Researcher: The target is UPF0235 protein KS4_10120 from Planctomycetota. The site spans helices, strands and loops, mixing charged and hydrophobic side chains.

Target sequence: MTESPHIITQPDDTTLLVRIKVVPNASRTKIVGRLGDRIKIAVAAPPEAGKANKQIIALLAKTLKLPKKQIEIDTGHTQPQKTIRINTLTPATAHDLLKSHLKTK

Starting antibody Fv, numbered sequentially along each chain: VH: QVQLQESGPGLVKPSQTLSLTCTVSAYSISSSRVWNWIRQHPGKGLEWIGYITDKGSTSYNPSLKSRVTISRDTSKNQFSLKLSSVTAADTAVYYCARESPKGVLDSWGQGTTLTVSS VL: DIQMTQSPSSLSASVGDRVTITCRASQNIYNGLAWYQQKPGKVPKPLIYSATKLQSGVPSRFSGSGSGTDFTLTISSLQPEDVATYFCHQLRSDDETFGAGTKLELK

Computed backbone of the complex, before any changes:
């Protein structure tokens, strides 16, 4: 049993929950890859949670091809470990897009 | 089935602040939807005013942004619109509506008429 | 922000006619477009979501097509109860935008 099935969970037909770890003050905002039971995301913002959170939402919206309003911080607003809620009709597509970034770093 | 109902003063004087409330029934405003305000001027089309998410994030029409505040009261299952410094140009029917992740306003209130008297 | 150009502004058609109404977005909105029907004196009602998907309870004579910047609402055979104003609505961005509307009348 080597997988962490709880990195991305789907509590209902229109919702994904994604566990992330944030690294602030990076040179670029990007999805880095898997880090244990989380997706590591680098942000090019100071550690102030509001600025980093805005960059995380913008990155995920672009990556998933979703409006920002469909992406929210669910828990961990002021912590580096966060859970992101993604509201979408196509949770399988969003899940596959996220998974493609786990394998390529 | 979700129901939305606008309430407000009907008549407001120029330069005052309009305050409207949308009461939501049979669905929690804290569940994964986006809550919108739209208006329709007499004989005209629909104008998007802004939204508030189930987590309290807002976005506003850039042409109204300096005058608009949308807020929520989760204990009353309500969200509200404040529009400051009204003029006759703000006379319209005001609607609240629920936005689904499908990308559609799938439930609308009946609308409430606001008249700004000069 | 994203501008929606809807055309025509009005049209007249006979019962049984095929009717098309178009919207053009100023930039790519993917499938982030909805269509609404507003009958006289009534509140708007959703017809189409995600550019092409029929909302529950909407007659099958209504259809949506297009993606990206060019979108069409089609009524395959006009009925008397379809007299209304039709609006497109982009919801792809956080600054949502309605088209100006198309008033549909019977000849």
């Amino acid at each position: 049993m080597t997988e962490s099935p709880h990195i991305i969970t789907q509590p209902d037909d229109t919702t994904l929950l994604v566990r992330i770890k944030v690294v602030p003050n990076a040179s670029r905002t990007k999805i880095v890859g898997r880090l244990g039971d989380r997706i590591k995301i680098a942000v090019a913002a100071p550690p102030e949670a509001g600025k980093a959170n805005k960059q995380i939402i913008a990155l995920l919206a672009k990556t998933l091809k979703l409006p920002k309003k469909q992406i929210e911080i669910d828990t961990g607003h002021t912590q580096p470990q966060k859970t992101i809620r993604i509201n979408t009709l196509t949770p399988a597509t969003a899940h596959d897009l996220l998974k493609s970034h786990l394998k390529t770093k | 089935q979700v129901q939305l109902q606008e309430s407000g003063p009907g008549l407001v004087k120029p330069s005052q602040t309009l305050s409207l409330t949308c009461t939501v029934s049979a669905y929690s405003i804290s569940s994964s939807r986006v809550w919108n305000w739209i208006r329709q001027h007499p004989g005209k089309g629909l104008e998007w005013i802004g939204y508030i998410t189930d987590k309290g994030s807002t976005s506003y029409n850039p042409s109204l942004k300096s005058r608009v505040t949308i807020s929520r009261d989760t204990s009353k299952n309500q969200f509200s619109l404040k529009l400051s410094s009204v003029t006759a140009a703000d006379t319209a029917v005001y609607y609240c509506a629920r936005e689904s992740p499908k990308g559609v306003l799938d439930s609308w209130g009946q609308g409430t008429t606001l008249t700004v008297s000069s | 922000d994203i501008q929606m150009t809807q055309s025509p502004s009005s049209l007249s058609a006979s019962v049984g006619d095929r009717v098309t109404i178009t919207c053009r977005a100023s930039q790519n909105i993917y499938n982030g477009l909805a269509w609404y029907q507003q009958k006289p004196g009534k509140v708007p009602k959703p017809l189409i979501y995600s550019a092409t998907k029929l909302q529950s309870g909407v007659p099958s004579r209504f259809s949506g097509s297009g993606s990206g910047t060019d979108f069409t609402l089609t009524i395959s055979s006009l009925q008397p109860e379809d007299v209304a104003t039709y609006f497109c609505h982009q919801l792809r961005s956080d600054d949502e935008t309605f088209g100006a509307g198309t008033k549909l009348e019977l000849k």

Modeller: The structures and binding outcomes are all computed, not measured. Initially, heavy Val34 and Tyr51 rest against target Lys69, which forms salt bridges with heavy Glu99 and light Glu96 and a hydrogen bond with light Leu91's backbone. Heavy Pro101 meets target Asn87, and heavy Asp54 lies near the similarly charged target Glu72.

Researcher: In the first trial, is heavy Y51D + light D94L predicted to bind more strongly?

Modeller: No, it is predicted to be weaker. Heavy Tyr51 lies against target Lys69, while light Asp94 grazes target Lys68 and Lys69. Losing the ring may cost packing, but the variant has no reliable pose, and neither replacement is isolated.

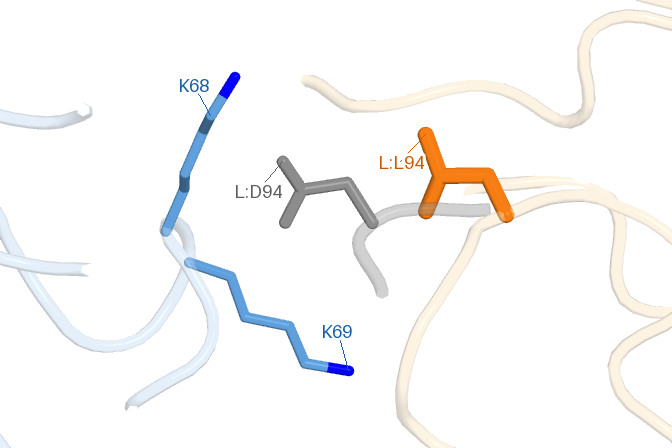
Light D94L, overlaid on the earlier pose near target Lys68 and Lys69, with the old side chain gray, the new orange and target residues blue. Only one of the repeated predictions is pictured each time, with dashes for its possible hydrogen bonds; the text counts only contacts that most of the models share.

Researcher: After light E96D, how well is the antibody expected to bind?

Modeller: Probably less well than the template, our best design so far. The variant cannot be placed confidently. Aspartate keeps the charge but is one carbon shorter, so the salt bridge to target Lys69 may need glutamate's reach.

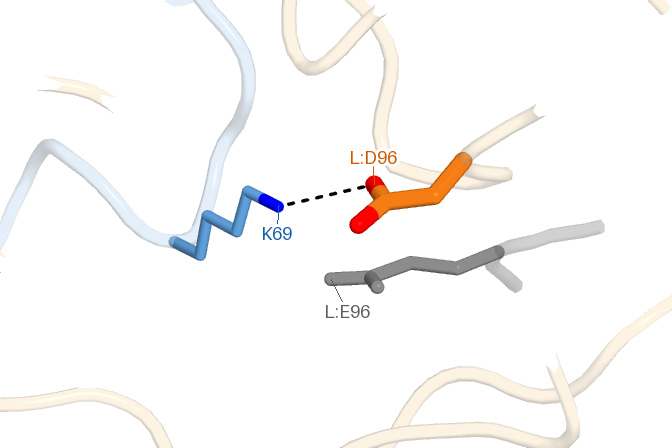
Light E96D beside target Lys69.

Researcher: Would heavy S57I disrupt predicted binding?

Modeller: No, it enhances predicted binding and becomes the template. In CDR-H2, serine has no steady contact, whereas isoleucine packs against target Lys68, plausibly suiting lysine's hydrocarbon stem. The pose shifts, adding hydrogen bonds from heavy Tyr51 to target Lys69's backbone, heavy Thr58's backbone to target Lys68, and light Arg92 to target Thr90. Heavy Asp54 leaves target Glu72, and heavy Pro101 leaves target Asn87.

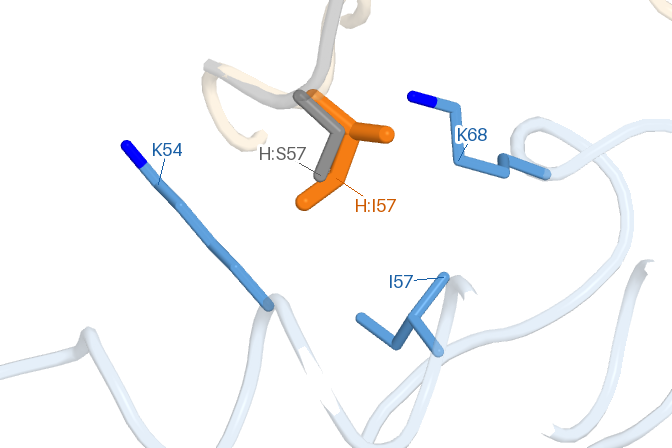
Heavy S57I near target Lys54, Ile57 and Lys68, with the old binder overlaid on the new pose.

Researcher: Would heavy S59D + light E96W be preferred over the template?

Modeller: No, the template is predicted to bind far better. Heavy Ser59 only brushes target Lys68, but light Glu96 pairs with target Lys69. No dependable pose emerges. Bulky, neutral tryptophan cannot keep that salt bridge, though either replacement could contribute.

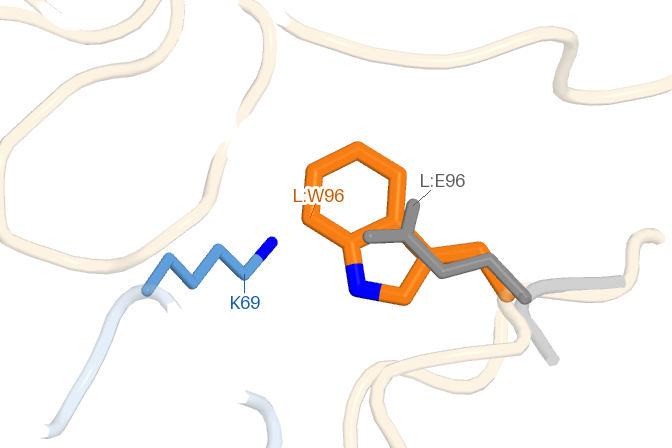
Light E96W beside target Lys69, overlaid on the earlier pose.

Researcher: Is heavy Y51R + light L91Y a stronger binder in the predictions?

Modeller: No, its computed binding is far weaker. Heavy Tyr51 packs against target Lys69 and bonds to its backbone; light Leu91 skims target Pro67 and Lys69. The variant's placement is uncertain, but extra positive charge and bulk around that lysine could both hurt.

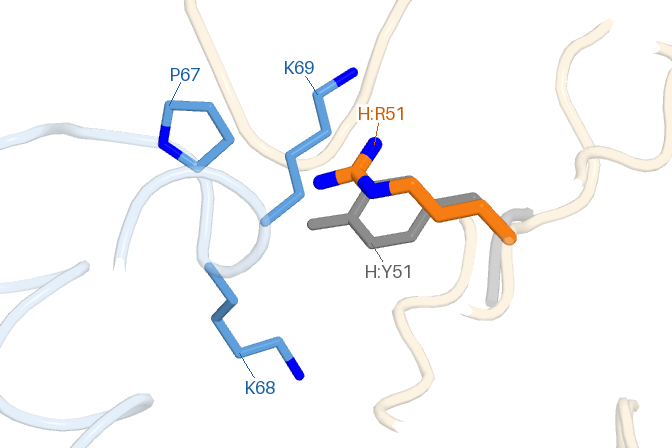
Heavy Y51R, overlaid on the earlier pose, with target Pro67, Lys68 and Lys69.

Researcher: How well does the antibody bind after light D94W?

Modeller: Far less well, according to the prediction. Light Asp94, in CDR-L3, nestles against target Pro67 and Lys68 and hydrogen-bonds to the latter's backbone. Tryptophan may lose that bond and crowd the spot, though there is no trustworthy pose to confirm it.

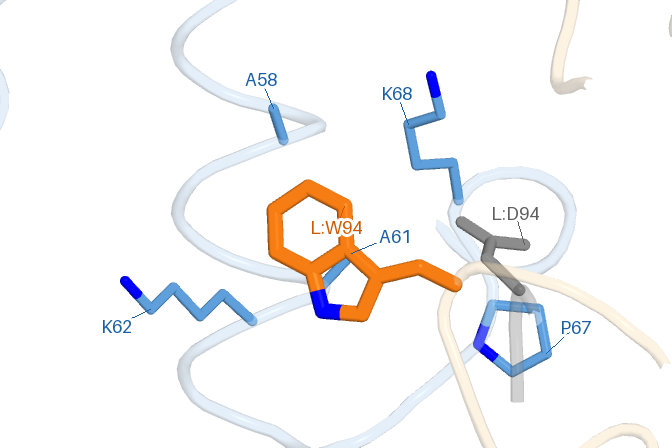
Light D94W with target Ala58, Ala61, Lys62, Pro67 and Lys68.

Researcher: Would heavy V34R + light N31K disrupt binding?

Modeller: Yes, modelled binding is severely disrupted. Heavy Val34 flanks target Lys69, while light Asn31 hardly reaches target Leu89. Arginine might repel the lysine, but with paired replacements and no settled pose, the cause stays open.

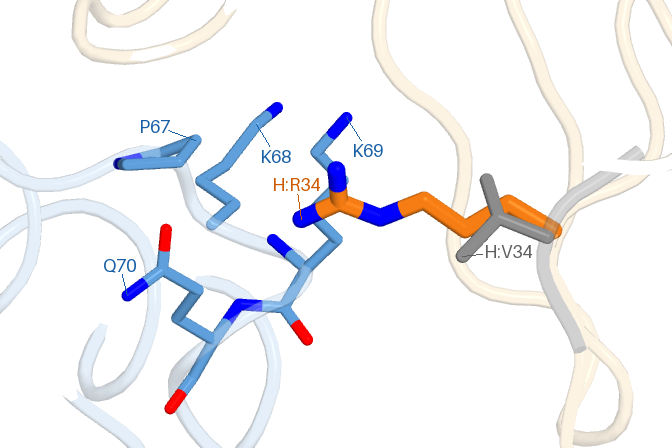
Heavy V34R, overlaid on the earlier pose, beside target Pro67 through Gln70.

Researcher: Would heavy Y51D alone be preferred over the template?

Modeller: No, the template is expected to bind far better. The variant lacks a reliable pose. Aspartate might seem a natural partner for target Lys69, but its charge apparently cannot make up for tyrosine's packing and backbone hydrogen bond.

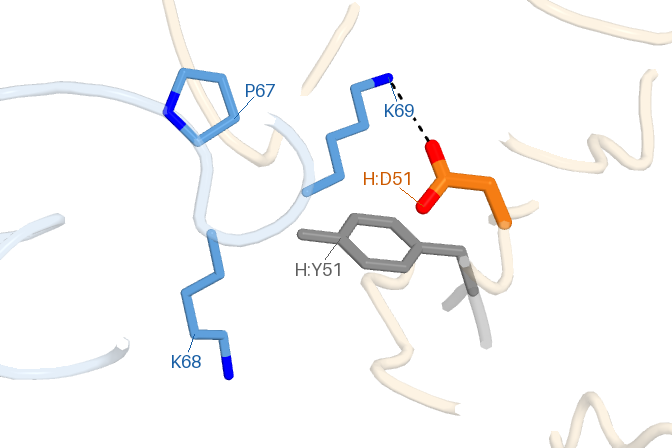
Heavy Y51D near target Pro67, Lys68 and Lys69.

Researcher: Is heavy W35L + light L91D predicted to bind more strongly?

Modeller: Yes, it is predicted to be stronger, and both replacements enter the template. Light Leu91's glancing contact gives way to an aspartate that packs against target Lys69 and forms a salt bridge with it. Heavy Arg33 also gains a hydrogen bond to that lysine's backbone, plus packing and a salt bridge with target Glu72. Heavy position 35 has no steady contact before or after. The added acid is an appealing explanation, but heavy W35L could act indirectly.

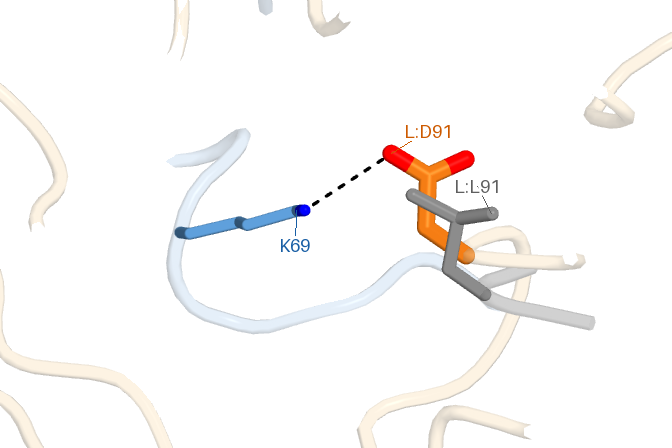
Light L91D beside target Lys69.

Researcher: After heavy K102R + light E96D, how does binding look?

Modeller: It is predicted to be much weaker. Heavy Lys102 has no stable target contact, whereas light Glu96 still pairs with target Lys69. The variant cannot be positioned reliably, but the earlier loss with light E96D alone suggests the shortened acid contributes.

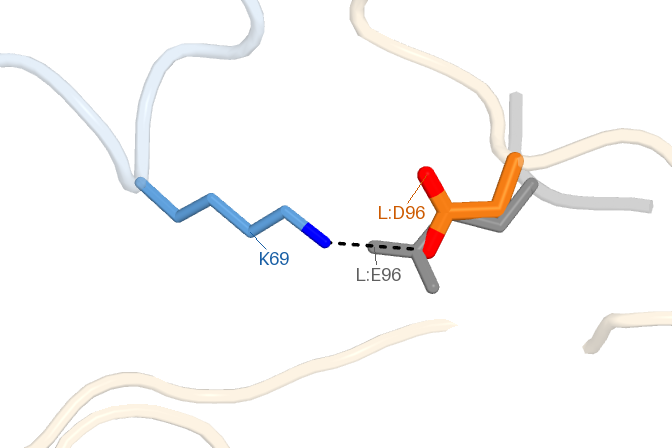
Light E96D and target Lys69.

Researcher: Would heavy K55D + heavy P101R disrupt binding?

Modeller: No, predicted binding improves, making this the template. Heavy Lys55 grazes target Lys54 and His77; aspartate instead lies against target Ile57 and Ile73 and hydrogen-bonds to the latter's backbone. Heavy Pro101 has no steady contact, but arginine forms a salt bridge with target Glu72 and meets target Asn87, despite approaching positive target Arg85. Light Asn31 loses contact with target Leu89, and light Arg92 its bond to target Thr90. The gains seem to outweigh these costs, though neither replacement earns sole credit.

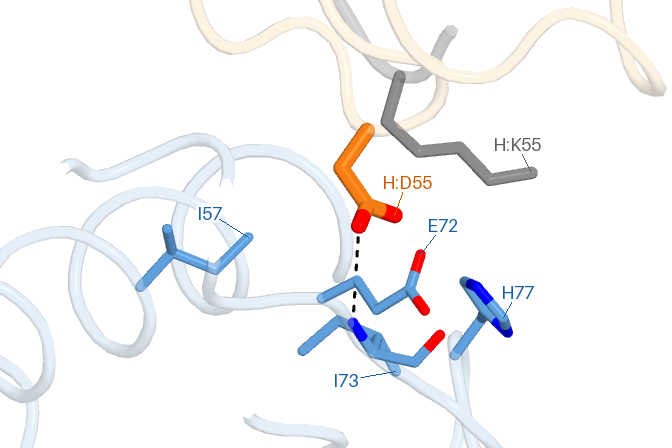
Heavy K55D with target Ile57, Glu72, Ile73 and His77.

Researcher: Would heavy Y51H + heavy T58E be preferred over the template?

Modeller: No, neither design is predicted to bind better, so the template stays. Histidine keeps tyrosine's packing against target Lys69 but not the backbone hydrogen bond. Heavy Glu58 loses threonine's bond to target Lys68, while heavy Gly56's backbone gains one to target Lys54. The retained ring and new bond may explain the tie.

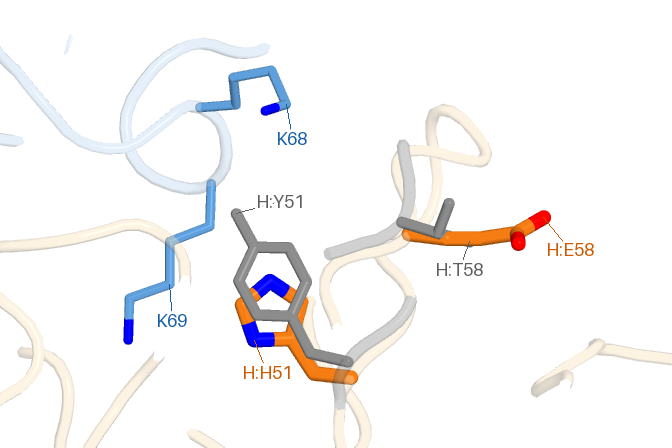
Heavy Y51H + heavy T58E near target Lys68 and Lys69.

Researcher: Is heavy I57V + light E96Q expected to be a stronger binder?

Modeller: No, it is expected to be weaker. Heavy Ile57 touches target Lys54, Ile57 and Lys68; the smaller valine loses the first of these. Light Gln96 only brushes target Lys69, lacking the charge for a salt bridge. Heavy Asp55 also loses its bond to target Ile73. Any of these losses could matter.

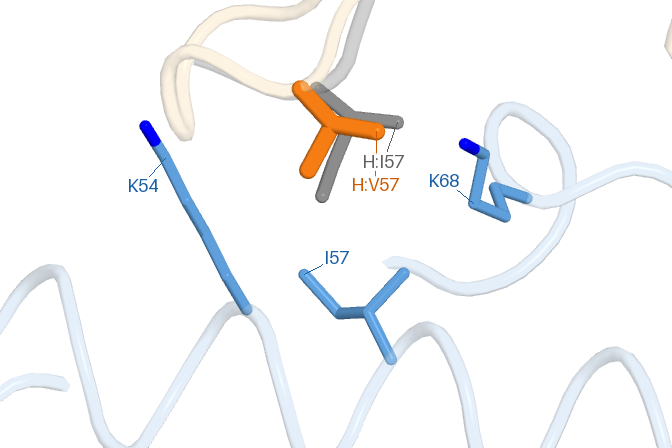
Heavy I57V with target Lys54, Ile57 and Lys68.

Researcher: After heavy R33G + light D94P, how well does it bind?

Modeller: Far less well, in the prediction. Heavy Arg33 bonds to the backbones of target Lys69 and Ile71 and pairs with target Glu72, while light Asp94 holds target Pro67 and Lys68. Neither glycine nor proline keeps a steady contact. Heavy Ser32 now bonds to target Glu72, and heavy Arg101 takes over the lost arginine's backbone partners while leaving target Arg85, but this apparently falls short.

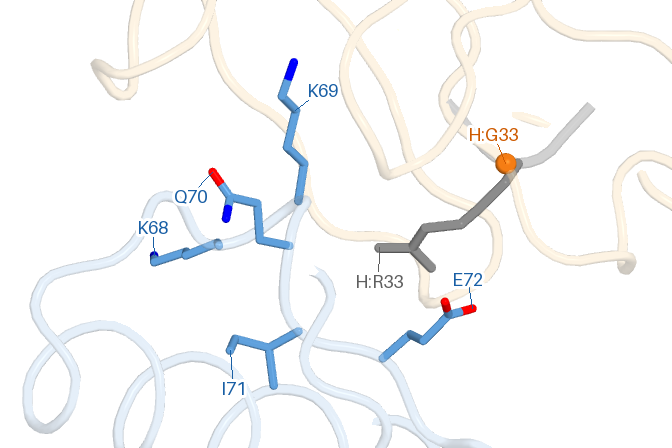
Heavy R33G beside target Lys68 through Glu72.

Researcher: Would heavy R33S + heavy I57E disrupt binding?

Modeller: Yes, predicted binding falls sharply. Serine loses heavy Arg33's contacts, and heavy Glu57 trades isoleucine's packing for a salt bridge with target Lys54. The pose shifts: heavy Ser32 and Arg101 gain contacts with target Glu72, and the arginine bonds to target Lys69's backbone. However, heavy Tyr51 loses its bond to that lysine, heavy Thr53 its packing there, and heavy Asp55 its packing against target Ile57. The new contacts seem a poor exchange.

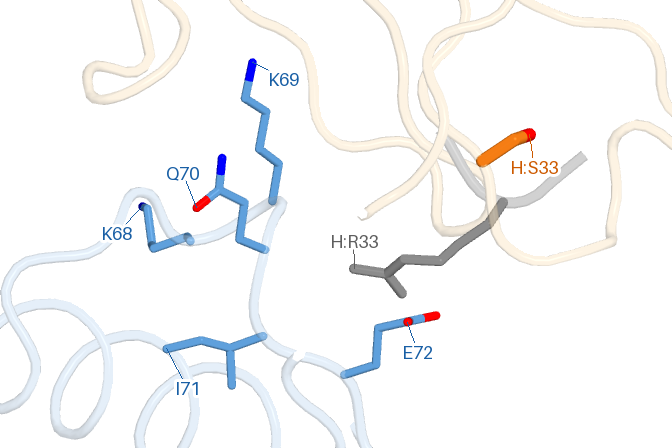
Heavy R33S beside target Lys68 through Glu72.

Researcher: Which design is best overall?

Modeller: The one carrying heavy W35L + K55D + S57I + P101R and light L91D. It is predicted to bind far better than the start, with a confidently modelled interface.

Final sequence: VH: QVQLQESGPGLVKPSQTLSLTCTVSAYSISSSRVLNWIRQHPGKGLEWIGYITDDGITSYNPSLKSRVTISRDTSKNQFSLKLSSVTAADTAVYYCARESRKGVLDSWGQGTTLTVSS VL: DIQMTQSPSSLSASVGDRVTITCRASQNIYNGLAWYQQKPGKVPKPLIYSATKLQSGVPSRFSGSGSGTDFTLTISSLQPEDVATYFCHQDRSDDETFGAGTKLELK

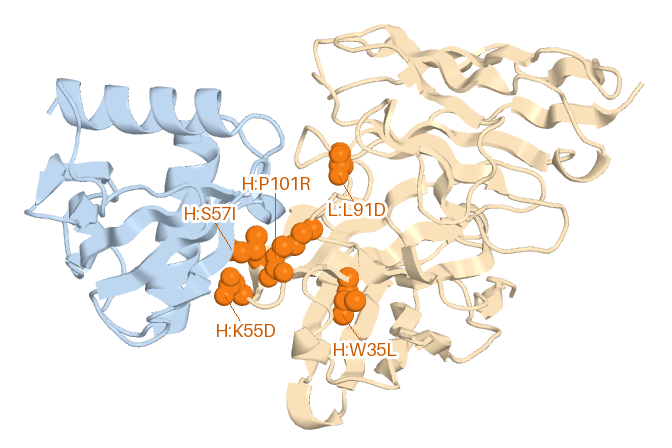
The final complex, with the target pale blue, the binder pale orange and side chains differing from the start as orange spheres.

Researcher: What does this target want from a binder?

Modeller: The predictions favor surrounding target Lys69 with acids at heavy Glu99, light Asp91 and light Glu96, alongside packing from heavy Val34 and a ring at heavy 51. Around target Lys68, they favor hydrophobic heavy Ile57 and small, hydrogen-bonding light Asp94. Along the target strand from Ile71 to Ile73, heavy Arg33 and Asp55 bond to the backbone, while heavy Arg33 and Arg101 pair with target Glu72.

They disfavor shortening light Glu96, aspartate at heavy 51 and tryptophan at light 94. Paired replacements also suggest avoiding a neutral residue at light 96, added positive charge near target Lys69, and loss of heavy Arg33.